# Designing a nanobody against Ypar27

Ypar27 is a protein from Gammaproteobacteria, and the sequence here may be one domain of it. The site consists mostly of loops rich in acidic residues, bordered by strands and a helix.

Target: MGRYDGPHFSTENEDVVSIWVATCPLTEIPDEYFEDNHDENDDTPFNQFSSDFGFGYYDHDLVEANRSENSKATSLTELLQPMSYSQSFLAKATQLADSLQIKESSYIFILYNFKYCQKTTGISESKYMRFLGVFPYVRAS

Starting nanobody: QVQLQESGGGLVQPGGSLRLSCAASGSISSIYSMGWYRQPPGKQREWVATITRDGTIEYADSVKGRFAISRDNAKNTVYLQMNDLKPEDTAVYYCNAYKRGIYSWGQGTQVTVSS

Computed backbone of the complex, before any changes:
């Protein structure tokens, strides 16, 4: 049995957040999409999400997510505002989203201290999710 | 977020049995899966067993045939029956719940298998 030999994007010394947004209603995303598979005898990614985006591992303790109140998409501002340290990245994230014509979503998935590199993987979108970007954040003191 | 509380740990001799319980705040019917992990002394947390909402069950190879996971929706509780315990089963056992990308964890319960 080998270890996952693809890229690793977790970072110890850089406070950045990587943000993904759903491109479909949350009800169309399989419930298990982000659930770890438990194949102890295989060198496979954590789950289907990490497989779709070309990496193996992330820290579950550094995950935040949010959803709209129903199956209807809502603004990224509303989804991102409650996230930890959002004051330090919200404006940049929404500005980038506007430039990409991403105005709304039903669900966001955020990895803290994780610096996804689309150039390395060649992947910006799966069937269900689109990578928005990487943004520095500032911890409150 | 779901709040989880484990109980049932303790000291047991090799070959003995324990039953762990994990009580959840609120209904577990909306949670996709619940499971057990353990952290042996000086080692990383490792997966033990998972039971999904529809009743699908999976076990780590190291515990198959000795451990049984079950759920009681009326009590919002998941159980881990541990039989034929071995010294290598010594660990802090954590219950978890998975829903829509988020894992929630209990504080853990200590299991010590020692003669």
């Amino acid at each position: 049995m080998g270890r996952y030999d693809g890229p690793h994007f977790s970072t110890e010394n850089e406070d950045v957040v990587s943000i993904w947004v759903a491109t479909c209603p949350l009800t169309e995303i399989p419930d298990e999409y982000f659930e770890d598979n438990h194949d102890e005898n295989d060198d496979t990614p954590f789950n289907q999400f990490s497989s779709d985006f070309g990496f193996g591992y992330y820290d579950h303790d550094l995950v935040e997510a949010n959803r709209s109140e129903n199956s209807k998409a809502t603004s990224l501002t509303e989804l991102l505002q409650p996230m930890s340290y959002s004051q330090s990245f919200l404006a940049k994230a929404t500005q980038l989203a506007d430039s990409l014509q991403i105005k709304e979503s039903s669900y966001i998935f955020i990895l803290y201290n994780f610096k996804y590199c689309q150039k390395t993987t060649g992947i910006s979108e799966s069937k269900y999710m689109r990578f928005l970007g990487v943004f520095p954040y500032v911890r409150a003191s | 977020q779901v709040q989880l509380q484990e109980s049932g740990g303790g000291l047991v001799q090799p070959g003995g049995s324990l039953r762990l319980s994990c009580a959840a705040s609120g209904s577990i019917s909306s949670i996709y899966s619940m499971g057990w992990y353990r952290q042996p002394p000086g080692k990383q947390r490792e997966w033990v067993a998972t039971i999904t909402r529809d009743g699908t069950i999976e076990y780590a190879d190291s515990v198959k045939g000795r451990f049984a996971i079950s759920r009681d929706n009326a009590k919002n509780t998941v159980y881990l029956q541990m039989n034929d315990l071995k010294p290598e089963d010594t660990a802090v056992y954590y219950c978890n719940a998975y829903k829509r990308g988020i894992y929630s964890w209990g504080q853990g319960t200590q299991v010590t298998v020692s003669s």

Every structure and binding effect here comes from a prediction model, not from measurement. Numbering runs sequentially along each chain rather than by an antibody scheme. Each round mutates the incumbent, the best nanobody so far.

## Round 1

Problem: What does I102F in CDR3 do?

Solution: Predicted affinity is far lower. I102 lies against target V63, E64 and A65, and the variant cannot be placed reliably. A rigid ring may not fit there.

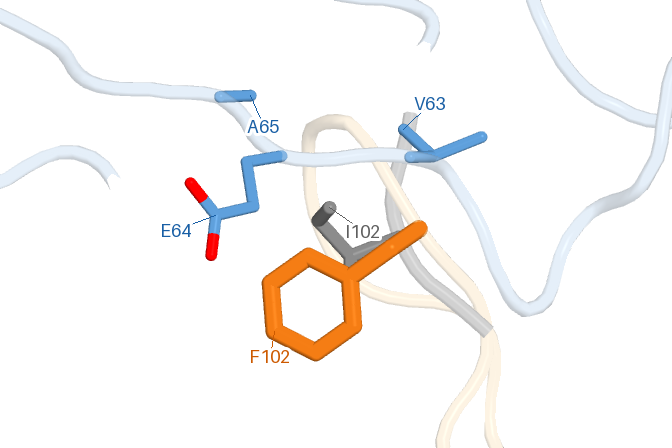
I102F overlaid on the earlier pose near V63, E64 and A65, with the old side chain gray, the new orange and target residues blue. Each close-up shows one of several predicted models, with close polar atoms joined by dashes; the text follows the consensus of the predictions, so the two can differ.

## Round 2

Problem: How does T52K+E58Y in CDR2 fare?

Solution: Computed binding goes up, giving a new incumbent. T52 has no stable partner, whereas K52 forms a salt bridge with target E35. Y58 rests against target H38, which E58 only grazes. Elsewhere, binder Y37, R45 and G101 gain polar contacts while Y32 loses its packing. More positive charge plausibly suits this acidic surface, but neither mutation can be credited alone.

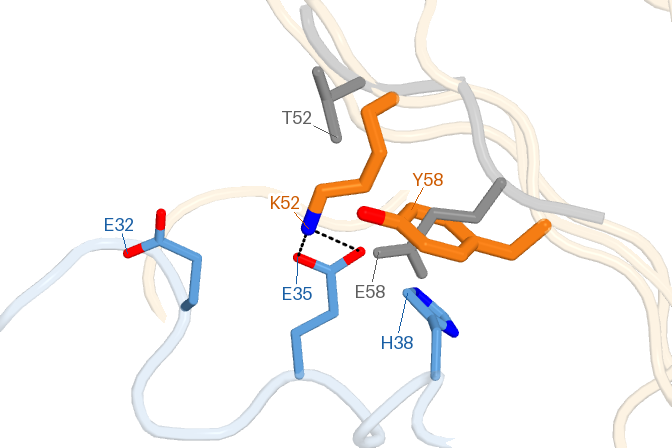
T52K+E58Y with target E32, E35 and H38.

## Round 3

Problem: What follows from Y103H in CDR3?

Solution: The modelled interaction gets much weaker, with no dependable pose. Y103 packs against target E35 and H60 and hydrogen-bonds to the D36 backbone. The smaller, more polar histidine probably cannot fill that space.

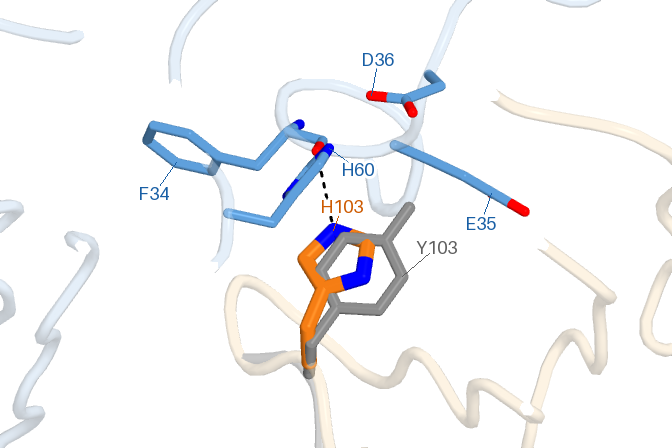
Y103H with target F34, E35, D36 and H60.

## Round 4

Problem: What is the effect of K52T+Y58W in CDR2?

Solution: It is expected to hurt badly. The nanobody docks differently: T52 leaves target E35 for G122, and W58 leaves H38 for K119 and G122. The lost charge, the larger ring or both could be responsible.

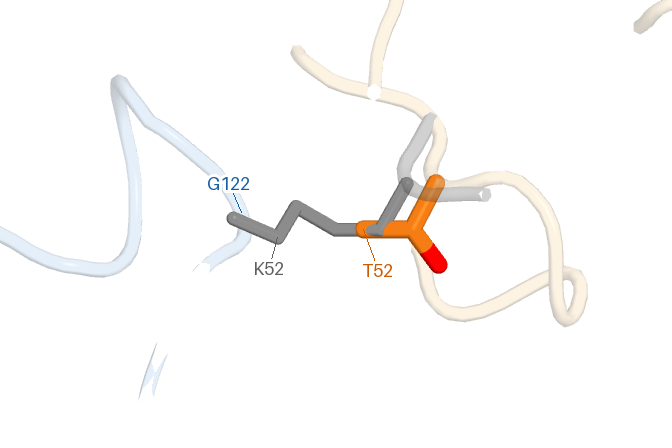
K52T near target G122, with the old binder overlaid on the new pose.

## Round 5

Problem: How does Y103G in CDR3 compare?

Solution: Computed binding drops sharply and the pose becomes uncertain. Glycine removes the ring lying against target E35 and H60, and may also loosen the loop.

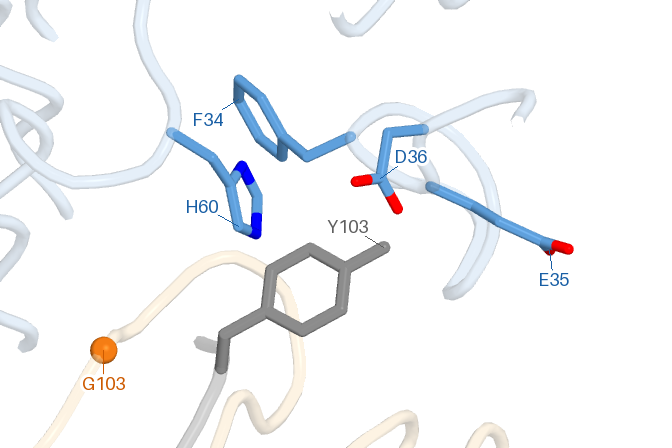
Y103G with target F34, E35, D36 and H60.

## Round 6

Problem: What happens with T50V+Y98H, in CDR2 and CDR3?

Solution: Predicted affinity is much lower, and no convincing complex forms. T50 touches target H38, while Y98 packs against target D31, F34 and E35 and hydrogen-bonds to their backbone. Histidine's shorter reach is a likely cause, though valine also removes a hydroxyl.

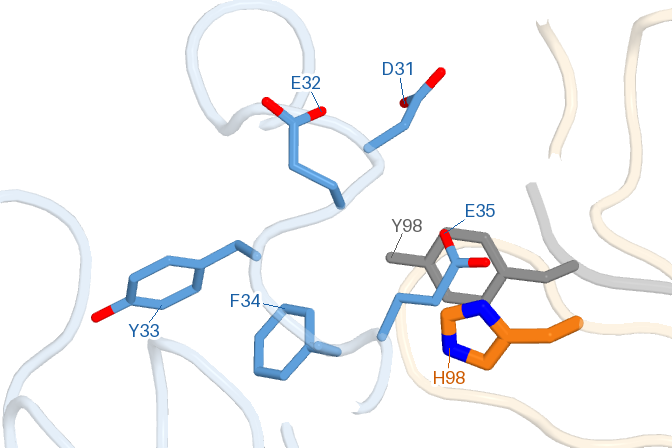
Y98H with target D31 through E35.

## Round 7

Problem: What does S33R+Y98F, in CDR1 and CDR3, do?

Solution: The modelled interaction gets far weaker, without a reliable pose. S33 hydrogen-bonds to target E35, where arginine may be too bulky. F98 keeps the ring but lacks the hydroxyl for bonding to the target backbone. Either could explain the result.

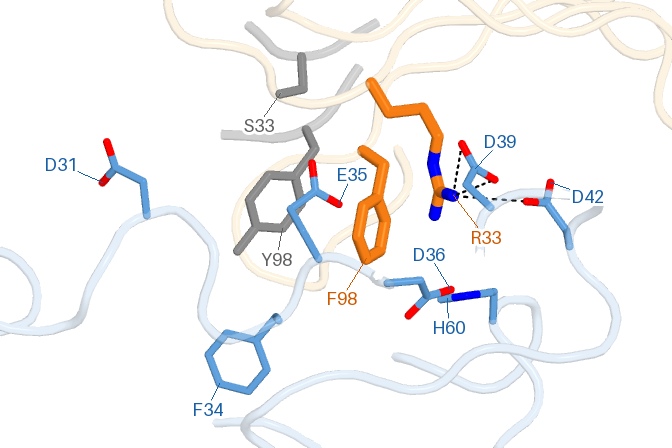
S33R+Y98F with target D31, F34, E35 and D36.

## Round 8

Problem: How does Y98M in CDR3 fare?

Solution: This is expected to hurt severely, and placement is again uncertain. Methionine offers target D31, F34 and E35 neither a flat ring nor a hydroxyl. This single mutation shows that position 98 matters in its own right.

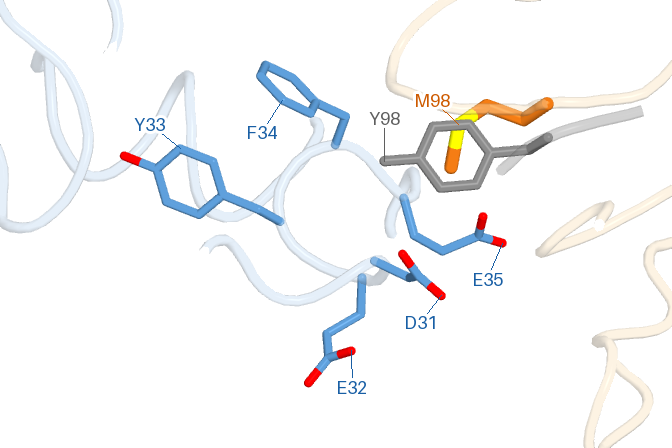
Y98M with target D31 through E35.

## Round 9

Problem: What comes of Y58V+Y98N, in CDR2 and CDR3?

Solution: Computed binding goes far down, leaving no trustworthy pose. The rings against target H38 and the D31 to E35 loop both disappear. Asparagine can hydrogen-bond but is probably too short to replace Y98, though the two effects cannot be separated.

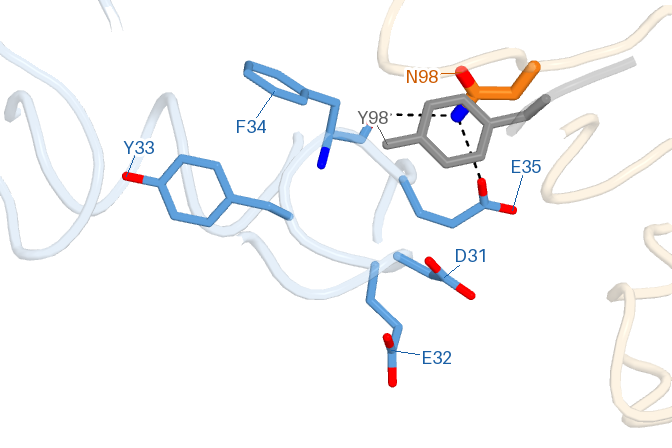
Y98N with target D31 through E35.

## Round 10

Problem: What is the effect of K52Y in CDR2?

Solution: Predicted affinity falls steeply. Y52 trades the salt bridge with target E35 for packing there and a hydrogen bond to the D36 backbone, and binder Y32 regains its contacts. These changes do not readily explain so large a drop.

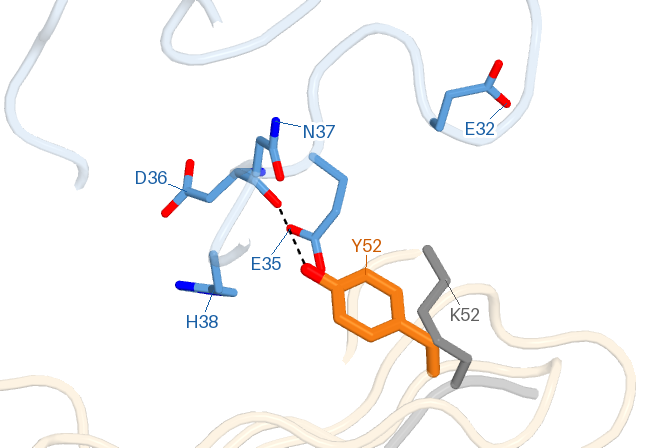
K52Y with target E35, D36 and H38.

## Round 11

Problem: How does S29A+K99E, in CDR1 and CDR3, compare?

Solution: The modelled interaction gets stronger, and both mutations join the incumbent. K99 barely reaches the like-charged target R67, while E99 forms a salt bridge with it. Binder Y32 packs again, although Y37, G101 and I102 lose contacts. Position 29 has no stable partner either way, so the charge reversal is the likelier cause, though it is not isolated.

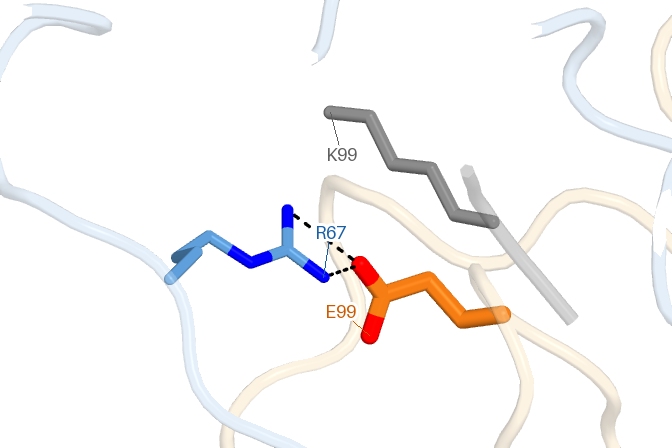
K99E with target R67.

## Round 12

Problem: What does Y32N+R100L, in CDR1 and CDR3, do?

Solution: Computed binding goes down. N32 hydrogen-bonds to target E35 but covers less of the loop than tyrosine. L100 packs against target L26, F34 and Y107, yet forfeits arginine's salt bridge to D31 and hydrogen bonds to the L26 and I29 backbone. The losses apparently outweigh the gains.

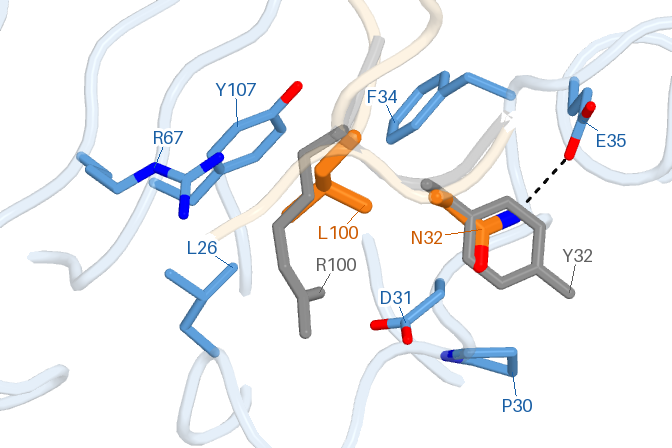
Y32N+R100L with target L26, D31, F34, E35 and Y107.

## Round 13

Problem: What follows from G101L in CDR3?

Solution: Predicted affinity is higher, making this the incumbent. Glycine hardly touches the target, whereas leucine nestles against L26, I29, D31, F34 and Y107 and forms a backbone hydrogen bond with Y107. Filling this largely hydrophobic patch probably drives the gain. The pose shifts: binder R100 leaves target L26 and I29, while binder Y37, R45 and T50 gain contacts.

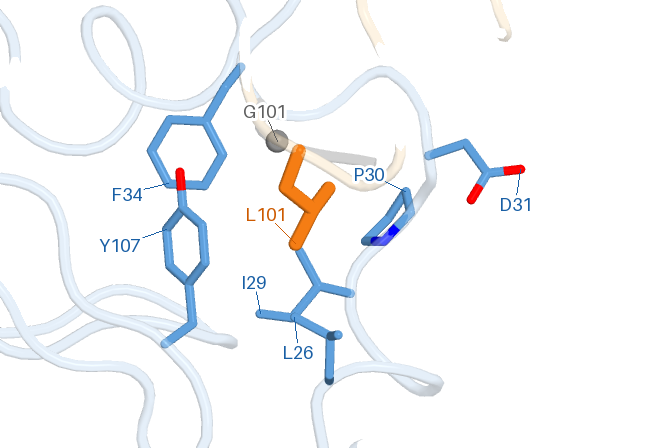
G101L with target L26, I29, F34 and Y107, the old binder overlaid on the new pose.

## Round 14

Problem: How does R100G+Y103F in CDR3 fare?

Solution: It is expected to hurt. G100 keeps a backbone hydrogen bond to target R67 but loses packing there and the bond to S71. F103 still packs against target E35 and H60 but no longer bonds to D36. Binder E99 also releases R67, and Y98 loses a hydrogen bond. The pose survives, unlike with histidine or glycine at 103, suggesting that the six-membered ring does much of the work.

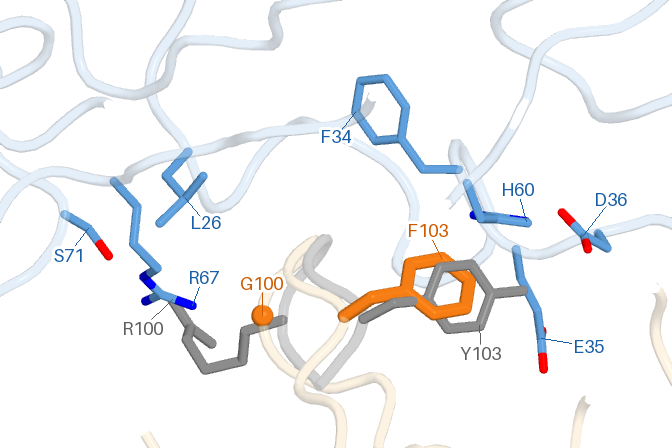
R100G+Y103F with target E35, D36, H60, R67 and S71.

## Round 15

Problem: What happens with K52N in CDR2?

Solution: Computed binding is essentially unchanged, and the incumbent keeps K52. Asparagine only brushes target E35 and H38, so the salt bridge seems dispensable in this design. Tyrosine's earlier penalty may therefore reflect bulk more than lost charge.

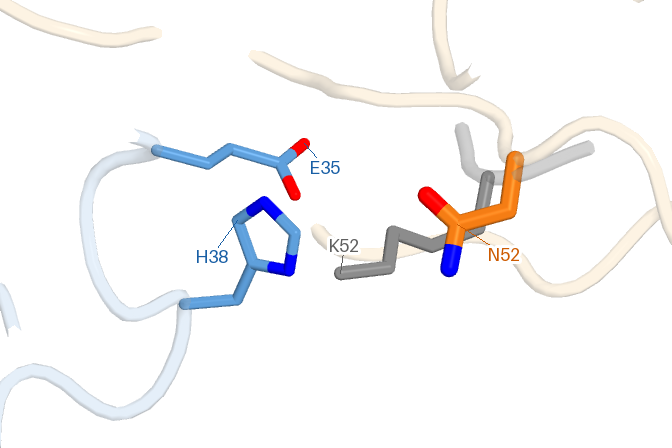
K52N with target E35 and H38.

## Round 16

Problem: What is the effect of Y32V+Y58D, in CDR1 and CDR2?

Solution: The modelled interaction gets weaker. V32 scarcely reaches the target loop that tyrosine covers, and D58 loses hold of target H38. Binder W47 and Y103 gain contacts while R45 and T50 lose some. Removing two rings and adding a negative charge near acidic loops could each contribute.

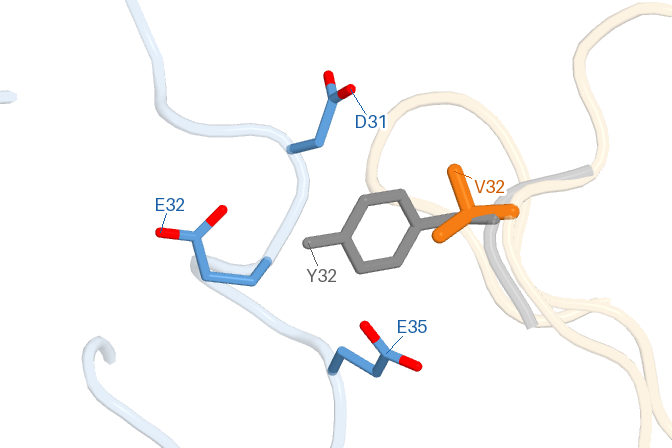
Y32V with target D31, E32 and E35.

## What the target wants

The best design is the round 13 incumbent, S29A+T52K+E58Y+K99E+G101L, with far higher predicted affinity than the start and a confidently modelled interface.

Final nanobody: QVQLQESGGGLVQPGGSLRLSCAASGSIASIYSMGWYRQPPGKQREWVATIKRDGTIYYADSVKGRFAISRDNAKNTVYLQMNDLKPEDTAVYYCNAYERLIYSWGQGTQVTVSS

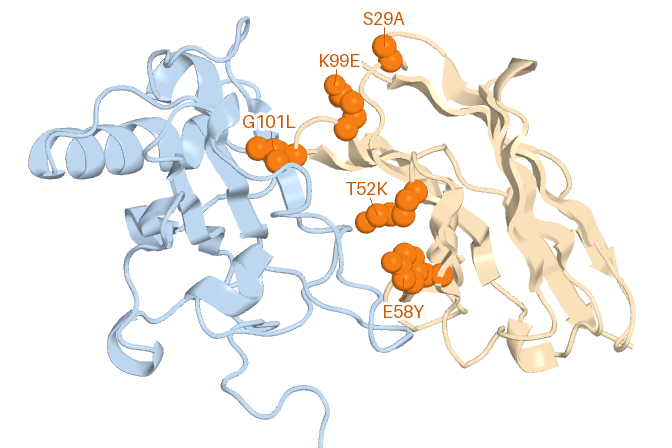
The final complex, with the target pale blue, the binder pale orange and the mutated side chains as orange spheres.

The predictions favor an interface centered on CDR3. Tyrosines at binder positions 98 and 103 supply rings and backbone hydrogen bonds along the target's D31 to D36 loop. Leucine at 101 fills the patch around target L26, F34 and Y107, and isoleucine suits 102. Glutamate at 99 pairs with target R67, with arginine retained at 100.

With less direct evidence, they also favor binder Y32 on the acidic loop, S33 against target E35, and T50 and Y58 against target H38. Position 52 accepts lysine or asparagine. The changes to avoid, by these predictions, are replacing Y98, shrinking Y103, and putting an aromatic ring at 52 or 102.